Editing an antibody against a bacterial EthD domain

The binder, an antibody Fv, covers a patch of helices and loops on a bacterial EthD domain-containing protein. That surface mixes aromatic and aliphatic side chains with charged ones. Nothing here is measured: every structure and effect on binding is a computed prediction.

Target: MITFTFVRKREGWSDEDFFRRWAEHTRDFDLVDHPYITKNRLLLIQGDTPYVGIAENHWPDAESLAATAAFYRETERGRAHWADLEQFMDIEGSPTVVAAREADVGPDGIVERLLLPTPPAAGSRDDGGA

Starting design: VH: EVQLVESGGGLVQPKGSLKLSCAASGFTFSKRWMNWVRQAPGKGLEWVARILNSDHFFVTYYADSVKDRFTISRDDSQSMLYLQMNNLKTEDTAMYYCVRHNGDYWGQGTSVTVSS VL: DIQMTQSPASLSASVGETVTITCRASGNIHNMLAWFQQKQGKSPQLLVYNANILADGVPSRFSGSGSGTQYSLKINSLQPEDFGSYYCQHDTASSSTFGGGTKLEIK

The two are predicted to dock like this:
């Protein structure tokens, strides 16, 4: 499972200082507090966008991602995680999305991989041809 | 235009229960954190509870004064915010406001009176 | 938890005067502070967030300042519509605390 977080910085940070602070948070909090993450990548981005960066995280399954909710709700470390993050990040304004499918595209072909399960085809209701 | 409309307030006895609702419109409700804030008659503002959105795992937080008695919840498909209030006390008597995070929009409030 | 001490509890001033309301936090709140105005019988309205950023549509006669544990709301050239109650708020992801409020009355 692959998630992407589109990150807004808090006002008053230069992009370089933000990126360093964000990388330190990722090392000291995200990778410590979420041991199920199998790959992490931080991207500082440029362009006409409200987002300064993108975090790419790889998870072994949906259950490991879902376990983070209890961590943030129930633990002192989860509160410290949020408290550190909000010093430099606009948390609410930084959405997370889950990749549904990926493709490797080259001159010799296309290889697709489904990253999320396809909804059941026969039941009470499909997705209405989304 | 953003609108927040609370309902479900009323008179209730101590140790009773009440469920408040807030209907939201005019914005993408599922992207926003939501709060309940209360104001006792003639008193100041008191934050009650917050629920984060799905991007932040619907995590909930509570003021110590209501912890374990109140439950905040949301239904993003209906754009509804809820507050389940159990084991009510006279100290819970207040106007209850539905508030979008950063406090930029407030509902008109719904009145809760807890009296024996 | 962080406690917010707001002063004064009440204030009387004339139209055209400049007034200042203060909030003291029990610990460093890193400019995570908002100011609200509440007119009698109405819901609160956001004036300032992040200690010093005016909310959309708020007149420039309002300004916020401060850092660390000490924060202020200043109203220059007080207008008749400015009377009411004012509240500071320390707002974080996991908790929120309001100051006790300041009632501003016009002489």
């Amino acid at each position: 499972m692959i998630t992407f977080t589109f990150v807004r910085k808090r006002e008053g940070w230069s992009d370089e200082d933000f990126f360093r602070r964000w990388a330190e948070h990722t090392r000291d909090f995200d990778l410590v507090d979420h041991p199920y993450i199998t790959k992490n990548r931080l991207l500082l981005i440029q362009g006409d966008t409200p987002y300064v960066g993108i975090a790419e995280n790889h998870w072994p399954d949906a259950e490991s991602l879902a376990a983070t909710a209890a961590f943030y709700r129930e633990t002192e470390r989860g509160r410290a995680h949020w408290a550190d993050l909000e010093q430099f990040m606009d948390i609410e304004g930084s959405p997370t999305v889950v990749a549904a499918r990926e493709a490797d595209v080259g001159p010799d072909g296309i290889v697709e991989r489904l990253l999320l399960p396809t909804p059941p085809a026969a039941g009470s209701r499909d997705d209405g041809g989304a | 235009e953003v609108q927040l409309v609370e309902s479900g307030g009323g008179l209730v006895q101590p140790k009773g229960s009440l469920k408040l609702s807030c209907a939201a419109s005019g914005f993408t409700f599922s992207k926003r954190w939501m709060n309940w804030v209360r104001q006792a008659p003639g008193k100041g503002l008191e934050w009650v509870a917050r629920i984060l959105n799905s991007d932040h795992f619907f995590v909930t937080y509570y003021a110590d004064s209501v912890k374990d008695r109140f439950t905040i919840s949301r239904d993003d498909s209906q754009s509804m915010l809820y507050l389940q209030m159990n084991n009510l006390k006279t100290e819970d008597t207040a106007m209850y406001y539905c508030v979008r995070h950063n406090g930029d929009y407030w509902g008109q409030g719904t009145s809760v009176t807890v009296s024996s | 938890d962080i406690q917010m001490t707001q002063s004064p509890a009440s204030l009387s001033a004339s139209v055209g005067e400049t007034v200042t309301i203060t909030c003291r936090a029990s610990g460093n709140i890193h400019n995570m502070l908002a100011w609200f105005q509440q007119k009698q019988g109405k819901s609160p309205q956001l004036l300032v967030y992040n200690a010093n950023i005016l909310a959309d549509g708020v007149p420039s006669r309002f300004s916020g300042s401060g850092s660390g544990t000490q924060y202020s709301l200043k109203i220059n050239s007080l207008q008749p519509e400015d009377f009411g109650s004012y509240y500071c708020q320390h707002d974080t992801a996991s908790s929120s605390t309001f100051g006790g409020g300041t009632k501003l009355e016009i002489k």

Binder residues are marked VH or VL, and unmarked residues belong to the target. Numbering is sequential along each chain, rather than following an antibody scheme. Each design is built on the best design so far and compared with it.

1. Are VL M32L and VL A93M bad news for binding? VL M32 rests on E86, while VL A93 touches W82 and makes a backbone hydrogen bond to E86. Result: no, predicted binding rises, and both edits carry forward. VL L32 adds contact with R10, VL M93 reaches I91, and CDR-H2 gathers around W82 while losing some other contacts. The longer, flexible methionine may fill hydrophobic space that alanine leaves empty, though this pair cannot assign credit.

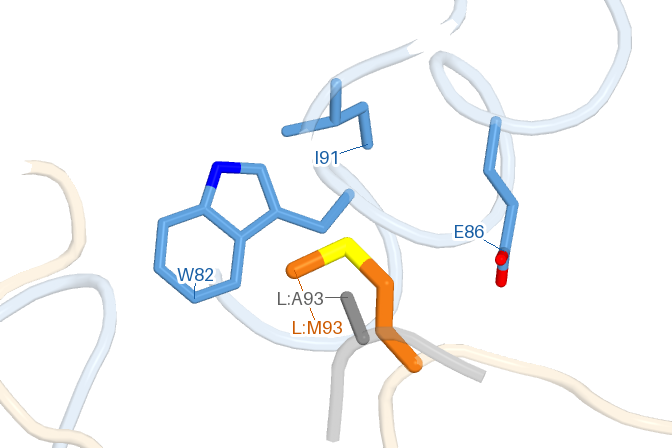
VL A93M beside W82, E86 and I91, with the old side chain gray, the new one orange and target residues blue. These views use one predicted model apiece and draw its polar contacts as dashes; the text goes by what most predictions agree on, which may be fewer bonds.

2. Do VH D55W, VH H56N and VL S95Q make a weaker binder? VH D55 grazes P95, VH H56 sits against W82 and I91, and VL S95 has no steady contact. Result: not weaker but stronger, the prediction says, so all three stay. VH W55 lies across E92, S94 and P95 and hydrogen-bonds to the E92 backbone, as VH N53 now does too. VH N56 keeps only W82, and VL Q95 remains out of contact. A broad ring covering this loop is a plausible, unisolated source of the gain.

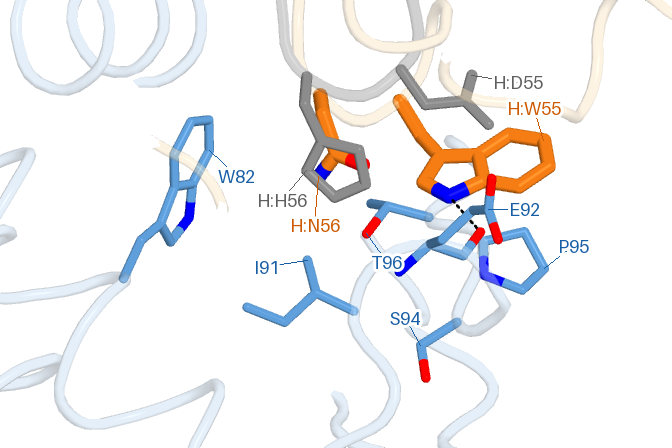
VH D55W and VH H56N near W82, I91, E92, S94 and P95.

3. Is the VL T92R variant predicted to bind more strongly? This CDR-L3 threonine leans on E86. Result: no, it appears to bind far more weakly and is dropped. Despite its opposite charge, the arginine hardly reaches E86, and VH F57 loses its backbone hydrogen bond to R73. The long side chain may unsettle the loop and shift the fit.

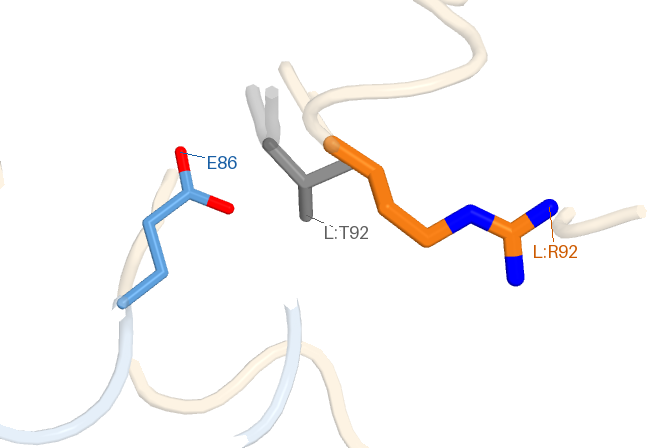
VL T92R beside E86.

4. Are VH R32S, VL N31D and VL Y49F bad news? VH R32 forms a salt bridge with E92, VL N31 makes a backbone hydrogen bond to R10, and VL Y49 hydrogen-bonds to E11. Result: yes, predicted binding suffers, and the edits are discarded. All three interactions vanish, although VH H101 gains a hydrogen bond to E92. Removing a positive charge and a hydroxyl opposite two glutamates probably contributes.

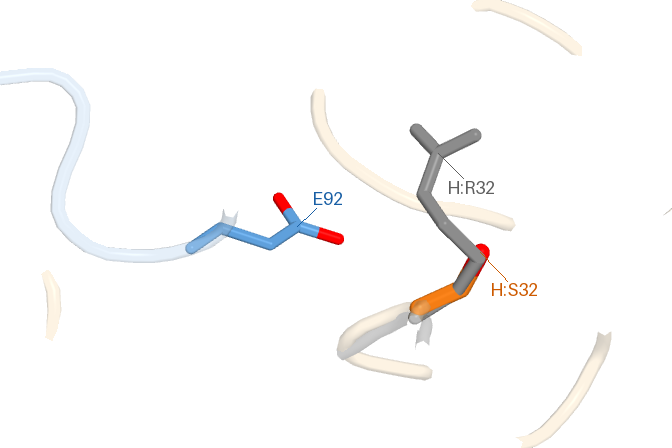
VH R32S beside E92.

5. Would VH N56V with VH F58Y weaken the binder? VH N56 touches W82, and VH F58 has no lasting contact. Result: yes, the modelled binder is much weaker, so neither stays. VH V56 still meets W82 and VH Y58 stays clear of the target, but VH L52 and VH V59 both leave W82. Either edit could be reshaping CDR-H2.

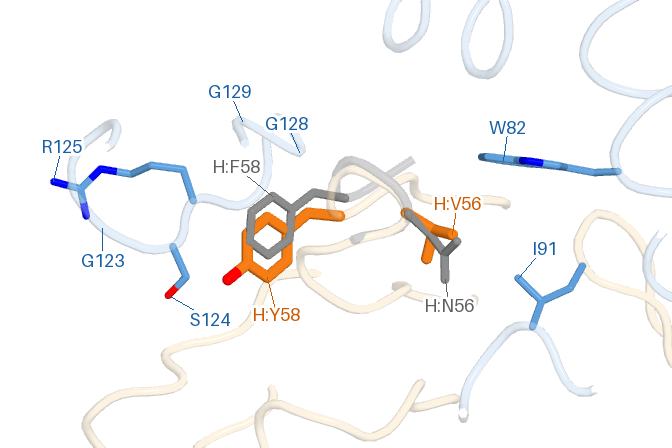
VH N56V and VH F58Y with W82 and I91.

6. Is VL L32V predicted to bind more strongly? The CDR-L1 leucine lies against R10 and E86. Result: no, it appears comparable, and leucine stays. The shorter valine only brushes R10, and VL H30 slips off Q87, suggesting that these packing contacts contribute little.

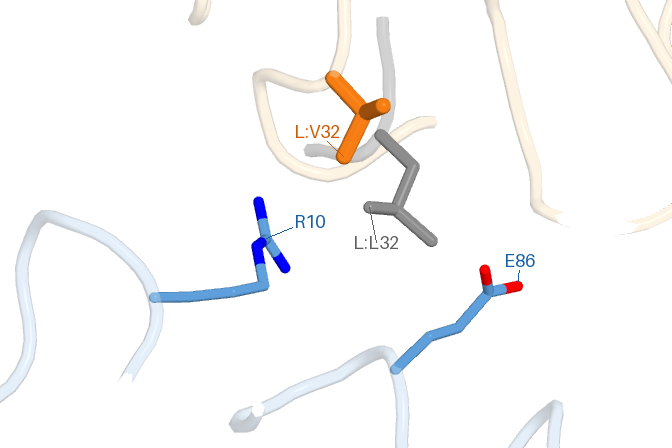
VL L32V with R10 and E86.

7. Does VH H101N spell trouble? This CDR-H3 histidine presses against E92. Result: yes, predicted binding suffers badly, and the edit is dropped. The binder can no longer be placed reliably, so new contacts are unknown. The ring may support E92 or the surrounding loops in a way that a smaller amide cannot.

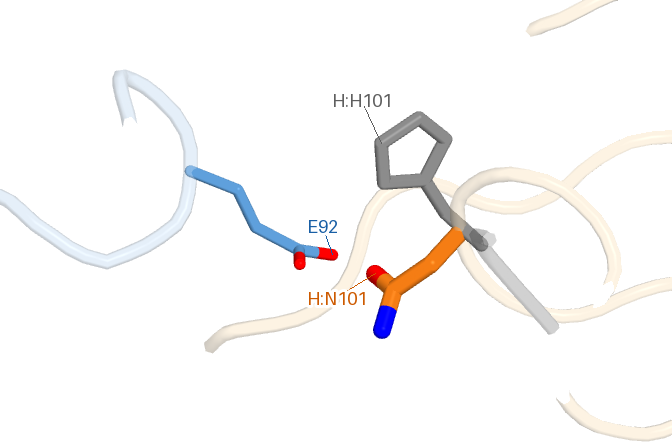
VH H101N beside E92, overlaid on the earlier design's pose.

8. Do VH L52F, VH F58V and VL N50T make a weaker binder? VH L52 touches W82, VH F58 has no steady partner, and VL N50 hydrogen-bonds to R10. Result: yes, far weaker by prediction, and none is kept. No dependable pose emerges. Crowding at W82, a lost hydrogen bond or an altered loop could each be responsible.

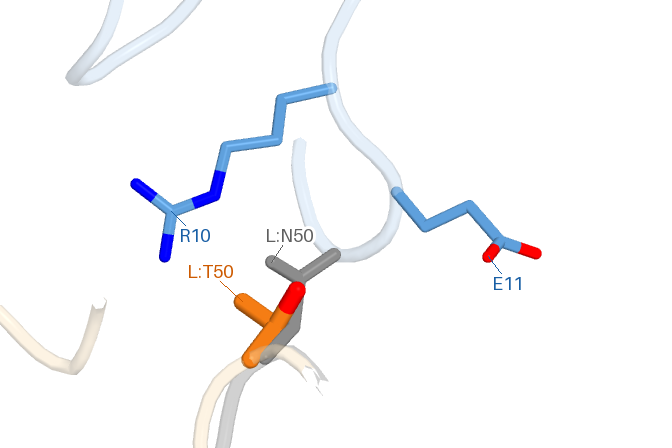
VL N50T with R10 and E11, overlaid on the earlier design's pose.

9. Is a variant with VH I51H, VH W55S and VL H30E predicted to bind more strongly? VH I51 makes no steady contact, VH W55 covers E92, S94 and P95, and VL H30 touches Q87 and makes a backbone hydrogen bond to R10. Result: no, it appears weaker and is set aside. VH H51 remains out of contact, and VL E30 keeps only the R10 bond. VH S55 merely skims P95 and T96, and both it and VH N53 lack the earlier bonds to the E92 backbone. Uncovering that loop is a likely contributor.

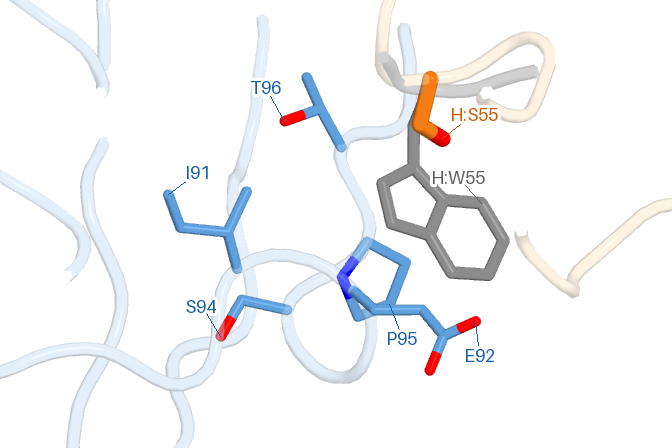
VH W55S with E92, S94, P95 and T96.

10. Is VL T92P bad news for binding? The threonine, again, rests on E86. Result: no, predicted binding rises, and proline carries forward. It scarcely touches E86, much like the arginine in design 3, so contacts do not explain the difference. Proline restricts the backbone and may hold CDR-L3 in a useful shape.

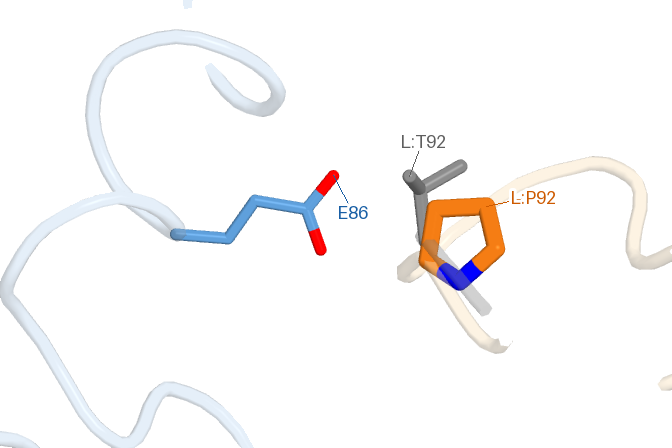
VL T92P beside E86.

11. Would VH W33Y with VH L52M weaken the binder? VH W33, in CDR-H1, sits on I91 and E92 and makes a backbone hydrogen bond to E92, while VH L52 meets W82. Result: yes, a much weaker predicted binder, so both are dropped. Its placement is uncertain. The edits preserve aromatic and hydrophobic character, which hints that exact shape matters in at least one spot.

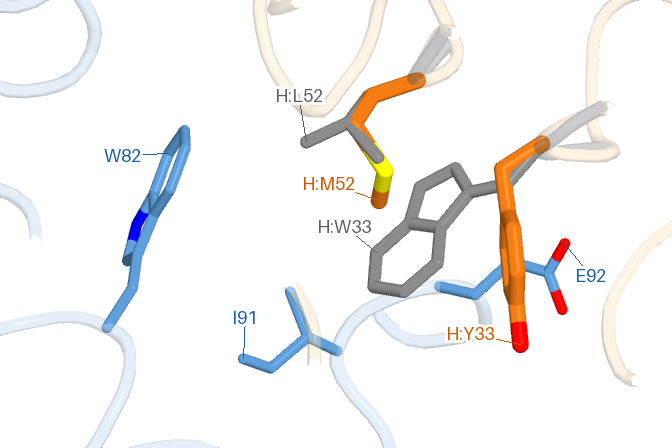
VH W33Y and VH L52M with W82, I91 and E92, overlaid on the earlier design's pose.

12. Is VH N56Y with VH F57V predicted to bind more strongly? VH N56 touches W82, while VH F57 nestles among A69, Y72 and W82 and makes a backbone hydrogen bond to R73. Result: no, it appears far weaker, and neither stays. There is no trustworthy pose to inspect. Valine may leave a gap against the helices, or tyrosine may crowd W82.

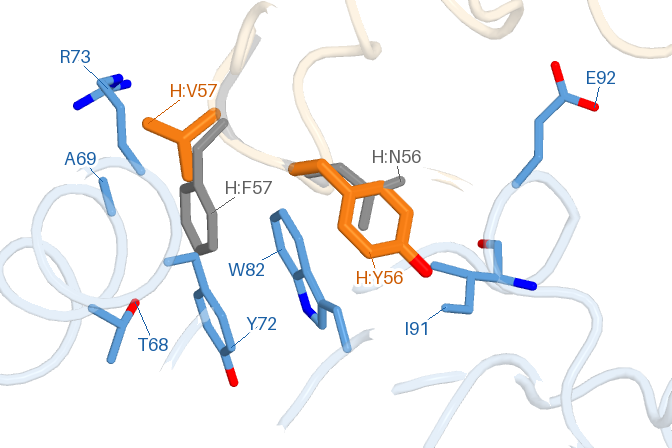
VH N56Y and VH F57V with A69, Y72, R73 and W82, overlaid on the earlier design's pose.

13. Does VH W33L hurt? The tryptophan spans I91 and E92. Result: yes, predicted binding suffers, and tryptophan stays. Leucine keeps the packing and backbone bond at E92 but misses I91. VH N56 gains a hydrogen bond to the I91 backbone, while VH F57 and VL N31 lose theirs to R73 and R10. Leucine seems too small to replace the broad ring.

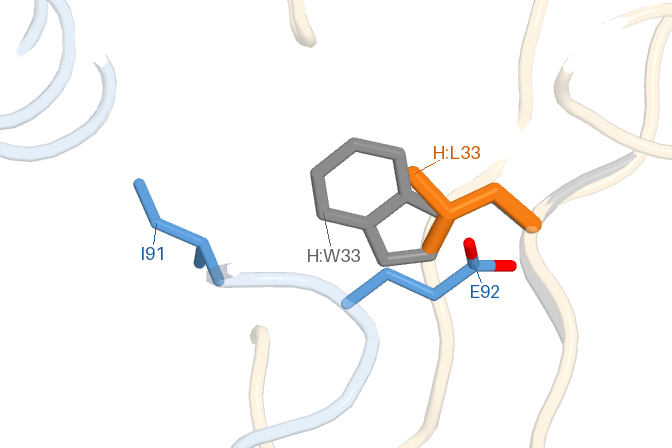
VH W33L with I91 and E92.

14. Do VH R32Q, VH N53Q and VH V59R make a weaker binder? VH R32 pairs with E92, VH N53 now only grazes it, and VH V59 lies against R73 and W82. Result: yes, far weaker in the prediction, and all are discarded. The pose becomes unreliable. Glutamine cannot keep the salt bridge, and an arginine near R73 could be repelled, but the causes cannot be separated.

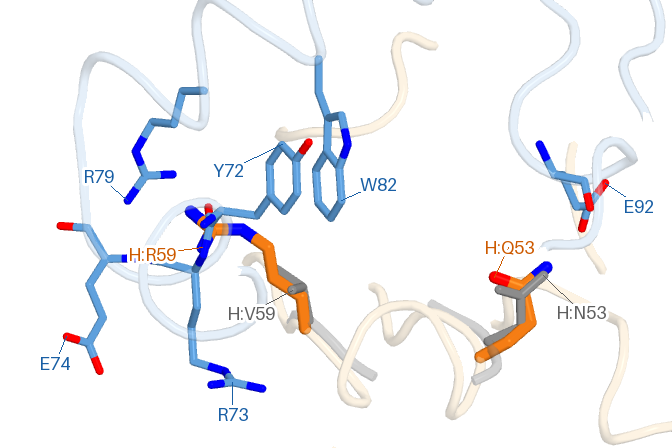
VH V59R and VH N53Q with R73, W82 and E92, overlaid on the earlier design's pose.

15. Is VL M93A predicted to bind more strongly? The methionine touches W82 and I91 and makes a backbone hydrogen bond to E86. Result: no, it appears far weaker, so methionine stays. Alanine keeps W82 and the E86 bond but loses I91. VH F57 also lets go of W82 and R73, and VL N31 of R10. This lone reversal suggests that methionine helps seat both chains and mattered in design 1.

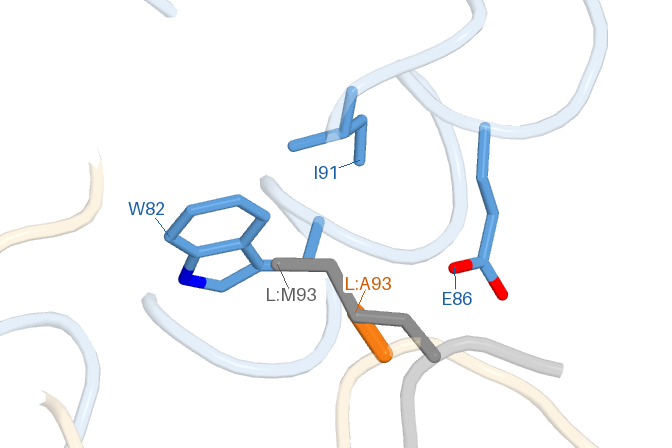
VL M93A with W82, E86 and I91.

Design 10 is the overall best, with a confidently modelled interface and far better predicted binding than the start. It carries VH D55W and VH H56N, plus VL M32L, VL T92P, VL A93M and VL S95Q.

Final design: VH: EVQLVESGGGLVQPKGSLKLSCAASGFTFSKRWMNWVRQAPGKGLEWVARILNSWNFFVTYYADSVKDRFTISRDDSQSMLYLQMNNLKTEDTAMYYCVRHNGDYWGQGTSVTVSS VL: DIQMTQSPASLSASVGETVTITCRASGNIHNLLAWFQQKQGKSPQLLVYNANILADGVPSRFSGSGSGTQYSLKINSLQPEDFGSYYCQHDPMSQSTFGGGTKLEIK

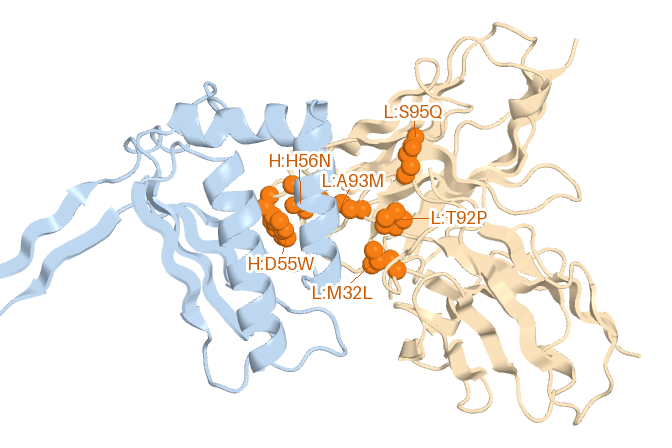
The final complex, with the target pale blue, the binder pale orange and side chains that differ from the start as orange spheres.

What does this target want? The predictions favor close hydrophobic packing around W82 and I91, with a long side chain at VL M93 and a broad ring at VH W33. They also favor histidine at VH 101, against E92, and proline at VL 92, perhaps for loop shape. Single edits support each of these.

Grouped edits give more tentative support to a positive VH R32 opposite E92, a large aromatic VH W55 over S94 and P95, and a polar VL N50 facing R10. They also favor keeping VH L52, VH N56, VH F57 and VH V59 around W82. VL 32 tolerates either leucine or valine.

The predictions argue against shrinking the side chains that reach I91, stripping away the partners of E92, or placing arginine at VL 92 just because a glutamate lies nearby.